# Fitting a nanobody to a Nitrospira nucleotidyltransferase domain

The target is a nucleotidyltransferase domain-containing protein from an unclassified Nitrospira, and the binder is a 114-residue nanobody.

Target sequence: MATPVTTTVDRARLTAIADRLRRDYGAARIILFGSAARDMVTAHSDIDLLVIAETRERFYERAASVLRTVRELSYGLPLAPIVLTAKELQARLDRGDQFMAEVVGTGVDL

Starting nanobody: QVQLQESGGGLVQAGGSLRLSCAASGSSISTYAVGWYRQAPGKQREFVAISAGEIILYAGSVKGRFTISRDNAKNTVYLQMNSLEPEDTAVYYCNVNKTFQQYWGQGTQVTVSA

The site on the target includes a nonpolar patch around Leu89, Leu93 and Val104, the charged residues Arg29 and Asp109, and exposed backbone from Val104 to Leu110, with Arg11 and Leu14 alongside.

All structures and binding effects here are computed predictions rather than laboratory measurements. Each trial edits the current lead, the best nanobody so far, and its edits carry forward only if it takes over.

## The binding loops around target Arg29 and Asp109

Could Ile50→Val, Ile55→Leu and Phe100→Val boost binding?

Result: No, predicted binding falls sharply. Originally, both isoleucines touch the target, and binder Phe100 nestles among target Arg11, Leu14, Leu32, Val108 and Leu110. The variant cannot be placed reliably, so lost packing is only a plausible cause.

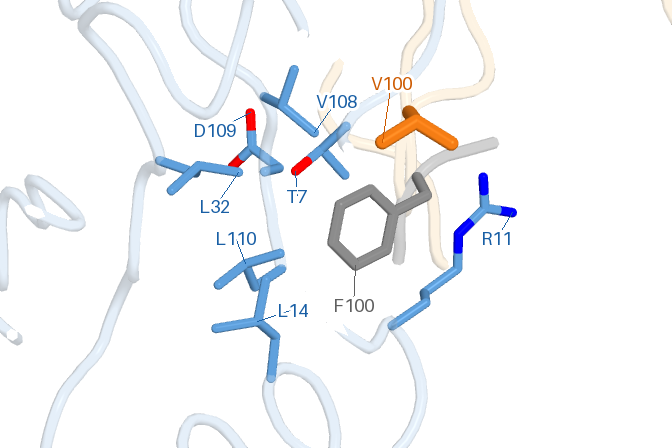
Phe100→Val near target Arg11, Leu14 and Val108, with the old side chain gray, the new one orange and target residues blue. In every panel, a dashed line is a polar contact in that particular model; the description keeps to bonds found in a majority of the models.

If Ile50→Asp and Thr99→Leu were made, would binding suffer?

Result: No, it is predicted to improve, and this becomes the current lead. Binder Asp50 replaces nonpolar contact with a salt bridge to target Arg29. Binder Leu99 trades target Thr15 for Leu110, keeping its backbone hydrogen bond to target Asp109. Either chemical match could explain the gain.

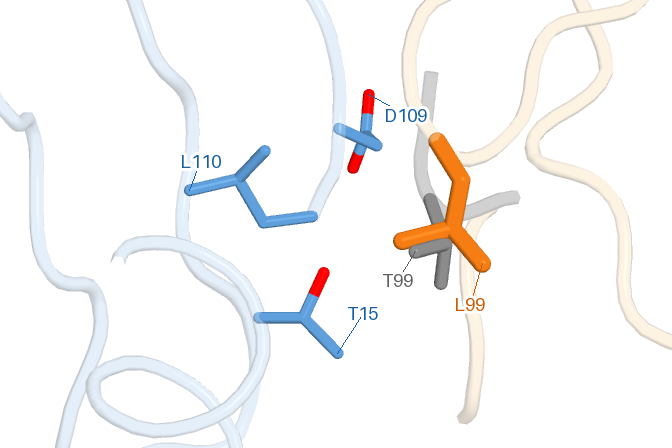
Thr99→Leu beside target Thr15, Asp109 and Leu110.

Do Thr31→Asp, Ala52→Leu and Gln102→Tyr strengthen, weaken or preserve binding?

Result: They weaken it, by this prediction. Binder Leu52 adds contact with target Asp109, binder Tyr102 reaches target Val108, and binder position 31 still has no stable partner. These contacts do not explain the loss.

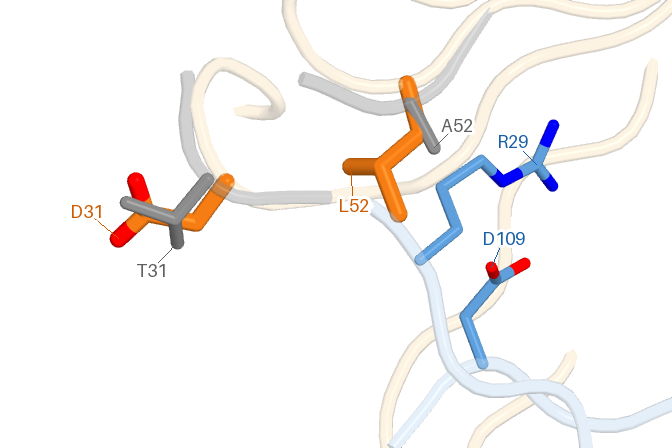
Ala52→Leu and Thr31→Asp with target Arg29 and Asp109.

Is binding stronger or weaker with Asp50→Trp and Ala52→Trp?

Result: Much weaker, as modelled. Both rings lie against target Arg29, but the salt bridge disappears, and binder Tyr37 shifts its hydrogen bond from the backbone of target Gly105 to Val104. The added bulk may unseat neighboring contacts.

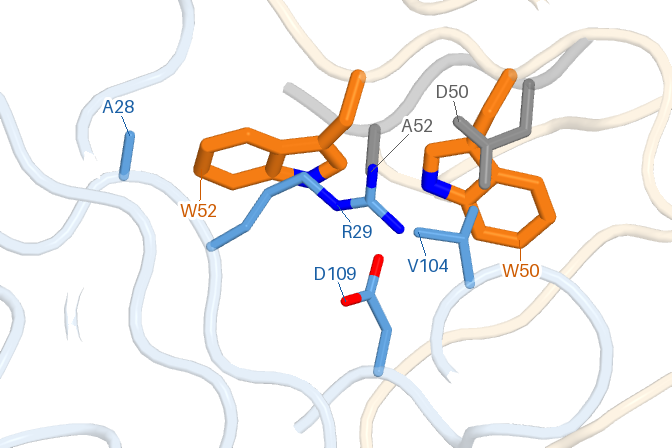
Asp50→Trp and Ala52→Trp near target Ala28, Arg29 and Val104.

Could Asp50→Ile, Ala52→Asp and Gln102→Arg improve binding?

Result: No, they are expected to reduce it. The bridge to target Arg29 moves to binder Asp52, which also sits near the negative target Asp109. That repulsion may outweigh binder Arg102's new hydrogen bonds to the target backbone.

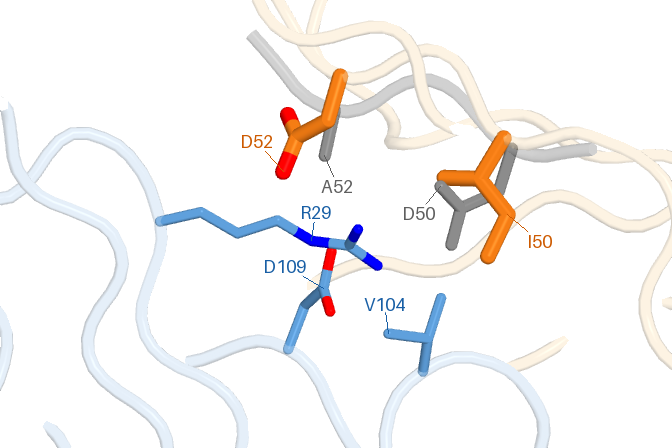
Ala52→Asp and Asp50→Ile with target Arg29, Val104 and Asp109.

## The nonpolar patch and the exposed backbone

Would binding suffer with Ile55→Val, Leu57→Gly and Tyr58→Phe?

Result: Yes, severely, in the prediction. Binder Leu57 normally covers target Leu89, Leu93 and Val104, which glycine has no side chain to do. That is a likely cause, but no dependable structure emerges to separate the edits.

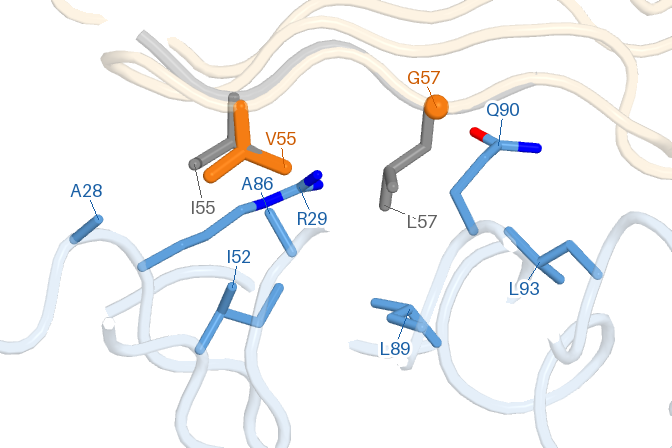
Leu57→Gly and Ile55→Val, overlaid on the earlier design's pose, near target Ile52, Leu89 and Leu93.

What is the best estimate for Ala52→Lys with Gln102→Arg: strengthened, weakened or preserved binding?

Result: Strengthened, by this computed estimate, and both edits join the current lead. Binder Lys52 keeps alanine's contact with target Arg29 and adds a salt bridge to target Asp109, despite the nearby positive charge of target Arg22. Where glutamine had no lasting contact, binder Arg102 hydrogen-bonds to the backbone of target Val104, Gly105 and Gly107. Arginine's several donors suit such a run of carbonyls.

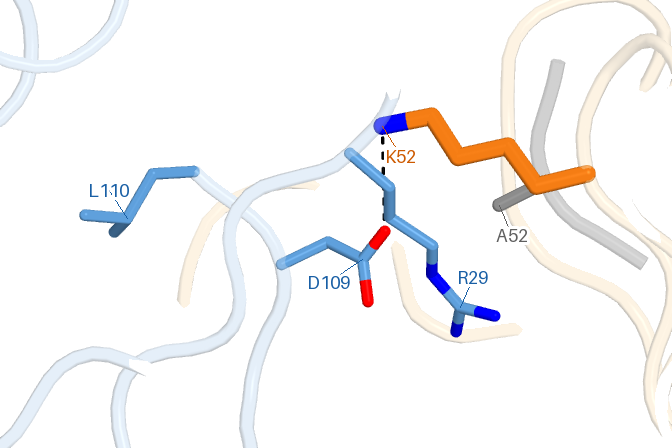
Ala52→Lys beside target Arg29, Asp109 and Leu110.

Which word fits binding after Ile55→Arg and Arg102→Tyr: stronger or weaker?

Result: Weaker, by a large predicted margin, with no trustworthy placement. Tyrosine cannot reproduce arginine's cluster of hydrogen bonds, and binder Arg55 brings charge to a spot facing target Ala28 and Ile52. Either could be responsible.

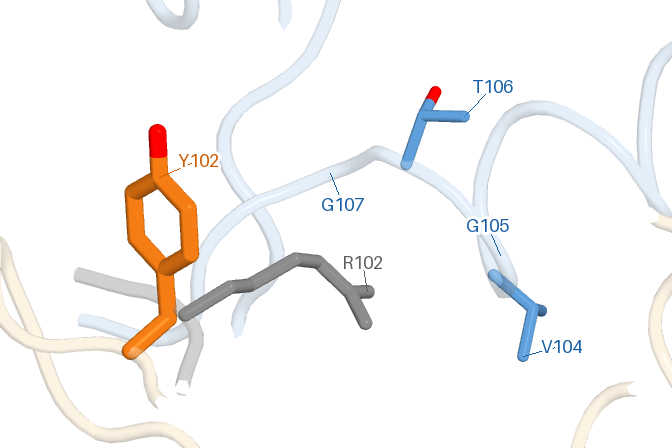
Arg102→Tyr, overlaid on the earlier design's pose, beside target Val104 through Gly107.

Could Leu57→Pro and Asn97→Arg raise affinity?

Result: No, computed affinity drops steeply. Binder Pro57 keeps only target Leu89 of leucine's partners. Binder Arg97 forms a salt bridge with target Asp109 but approaches the positive target Arg29, while binder Lys52 loses its own bridge. Uncovering the nonpolar patch probably contributes.

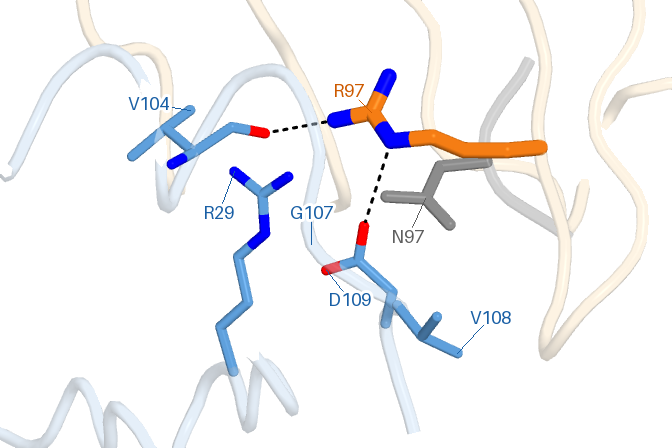
Asn97→Arg with target Arg29, Val104 and Asp109.

Would reverting with Asp50→Ile and Leu99→Thr hurt binding?

Result: Yes, predicted binding suffers. Binder Thr99 still touches target Leu110, whereas binder Ile50 rests on target Val104 and gives up the bridge to target Arg29. The missing charge pair seems the likelier cause.

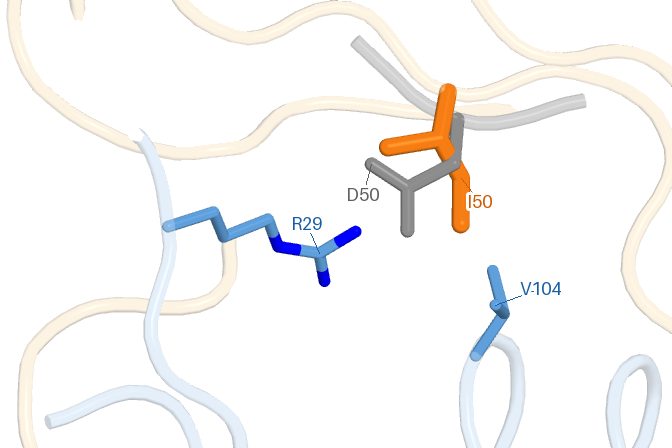
Asp50→Ile beside target Arg29 and Val104.

## Side chains across CDR3 and CDR2

Do Asn97→Ile and Phe100→Ile strengthen, weaken or preserve binding?

Result: They roughly preserve it, as computed, so the current lead stays. Binder Ile97 loses asparagine's hydrogen bonds but still touches target Val108 and Asp109. Binder Ile100 retains target Arg11, Val108 and Leu110, suggesting that a ring is not essential there.

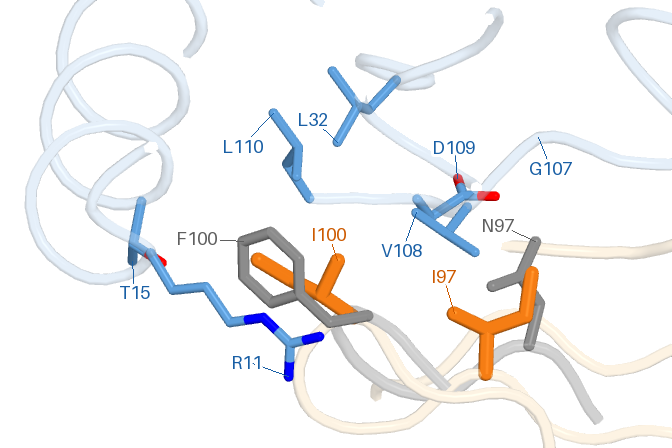
Phe100→Ile and Asn97→Ile near target Arg11, Val108, Asp109 and Leu110.

With Asp50→Asn, Ile56→Phe and Leu57→Phe, is binding stronger or weaker?

Result: Neither; it is predicted to be about equal, and the edits are not kept. Binder Asn50 replaces the salt bridge with hydrogen bonds to target Arg29 and the Val104 backbone. Binder Phe57 spreads more widely around target Leu89 and Leu93, while binder position 56 still only grazes target Gln90. Gains and losses may cancel.

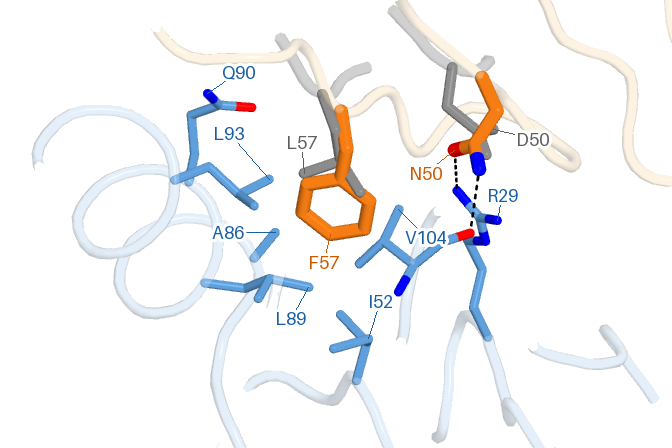
Leu57→Phe and Asp50→Asn with target Arg29, Leu89, Leu93 and Val104.

Could Asn97→Lys, Lys98→Arg and Phe100→Trp boost binding?

Result: Yes, modelled binding improves, making this the current lead. Binder Lys97 exchanges asparagine's hydrogen bonds for one to the backbone of target Val104, despite nearby target Arg29. Binder Trp100 keeps most of phenylalanine's partners, and binder Arg98 just brushes target Asp109. Binder Leu99 also recovers a backbone bond to target Asp109 that an earlier lead lost. That bond or the broader ring may help, though no edit is isolated.

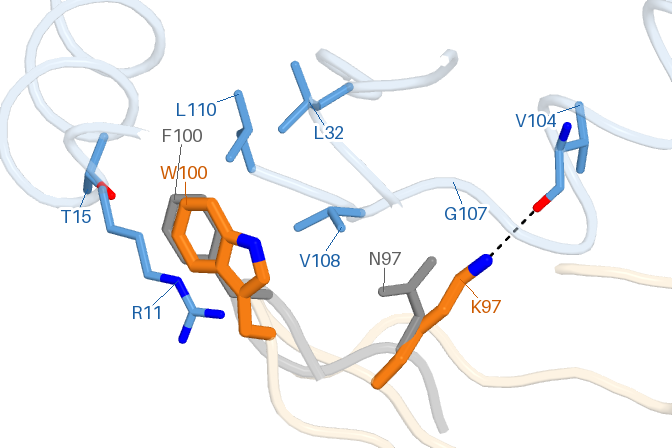
Phe100→Trp and Asn97→Lys near target Arg11, Val104, Val108 and Leu110.

If Ile55→Leu, Leu57→Tyr and Arg102→Glu were made, would binding suffer?

Result: Yes, it is expected to. Binder Leu55 keeps the same partners, but binder Tyr57 leaves target Val104 for Ala86 and Gln90. Binder Glu102 loses all of arginine's backbone bonds, probably because a carboxylate has no hydrogens to offer carbonyls.

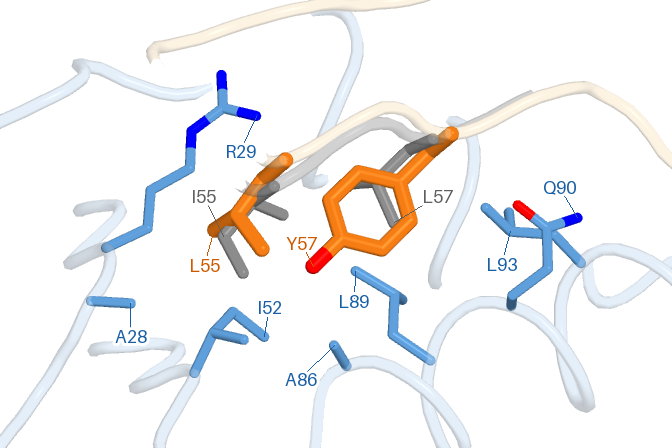
Leu57→Tyr and Ile55→Leu with target Ala28, Arg29, Leu89 and Leu93.

Would Ala33→Gly and Lys97→Pro strengthen, weaken or preserve binding?

Result: Weaken it, by this prediction. Binder position 33 makes little contact either way. Binder Pro97 lies against target Asp109 but lacks lysine's bond to target Val104. Binder Tyr37's hydrogen bond and Lys52's salt bridge also vanish, although losing those two is tolerated in the Ile97 variant, so the cause is uncertain.

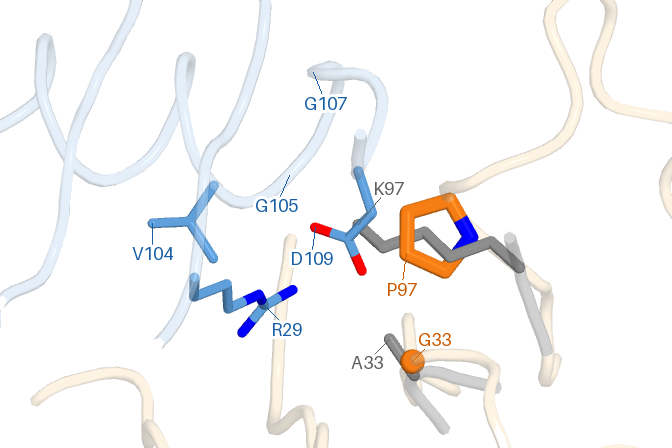
Lys97→Pro and Ala33→Gly near target Arg29, Val104 and Asp109.

Pick the word for binding with Lys52→Glu and Ile55→Ala: stronger or weaker?

Result: Far weaker, as predicted, with no reliable bound structure. Glutamate would presumably repel target Asp109, which lysine attracts, and alanine offers less surface to target Ala28 and Arg29.

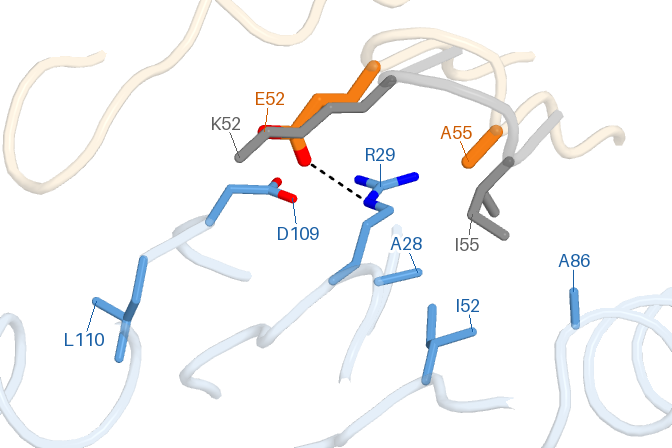
Lys52→Glu and Ile55→Ala with target Ala28, Arg29 and Asp109.

## The whole interface

The best design carries Ile50→Asp, Ala52→Lys, Asn97→Lys, Lys98→Arg, Thr99→Leu, Phe100→Trp and Gln102→Arg. It is predicted to bind far better than the starting nanobody, with a confidently modelled interface.

Final nanobody: QVQLQESGGGLVQAGGSLRLSCAASGSSISTYAVGWYRQAPGKQREFVADSKGEIILYAGSVKGRFTISRDNAKNTVYLQMNSLEPEDTAVYYCNVKRLWQRYWGQGTQVTVSA

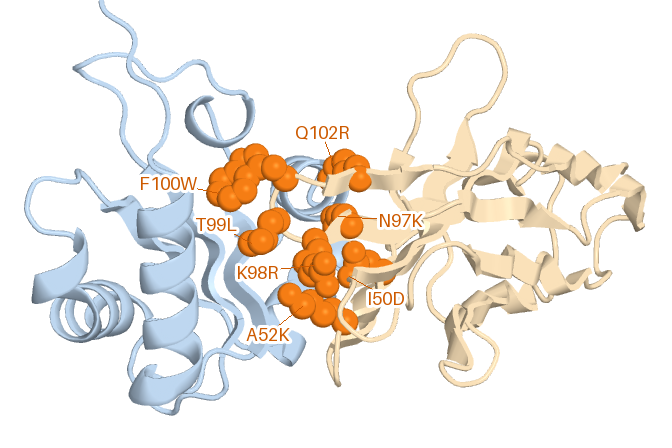
The final complex, with the target pale blue, the binder pale orange and side chains that differ from the start as orange spheres.

Because edits always come in groups, preferences at single positions are inferences. Around the target's charges, the predictions favor a small polar partner for target Arg29 at binder position 50 (aspartate, with asparagine apparently tolerated) and lysine at binder position 52, facing target Asp109. Along the target's exposed backbone, they favor long hydrogen-bond donors, binder Lys97 and Arg102.

For packing, they favor isoleucine at binder position 55, leucine or phenylalanine at 57, leucine at 99 and a large nonpolar side chain such as tryptophan at 100. The unedited framework adds binder Tyr37's hydrogen bond to target Gly105 and binder Lys63's salt bridge to target Asp94.

The predictions argue against nonpolar residues at binder position 50, acidic or bulky nonpolar ones at 52, glycine or proline at 57, and tyrosine or glutamate at 102. Every variant that replaces binder Ile55 also fares worse, so they favor leaving it in place.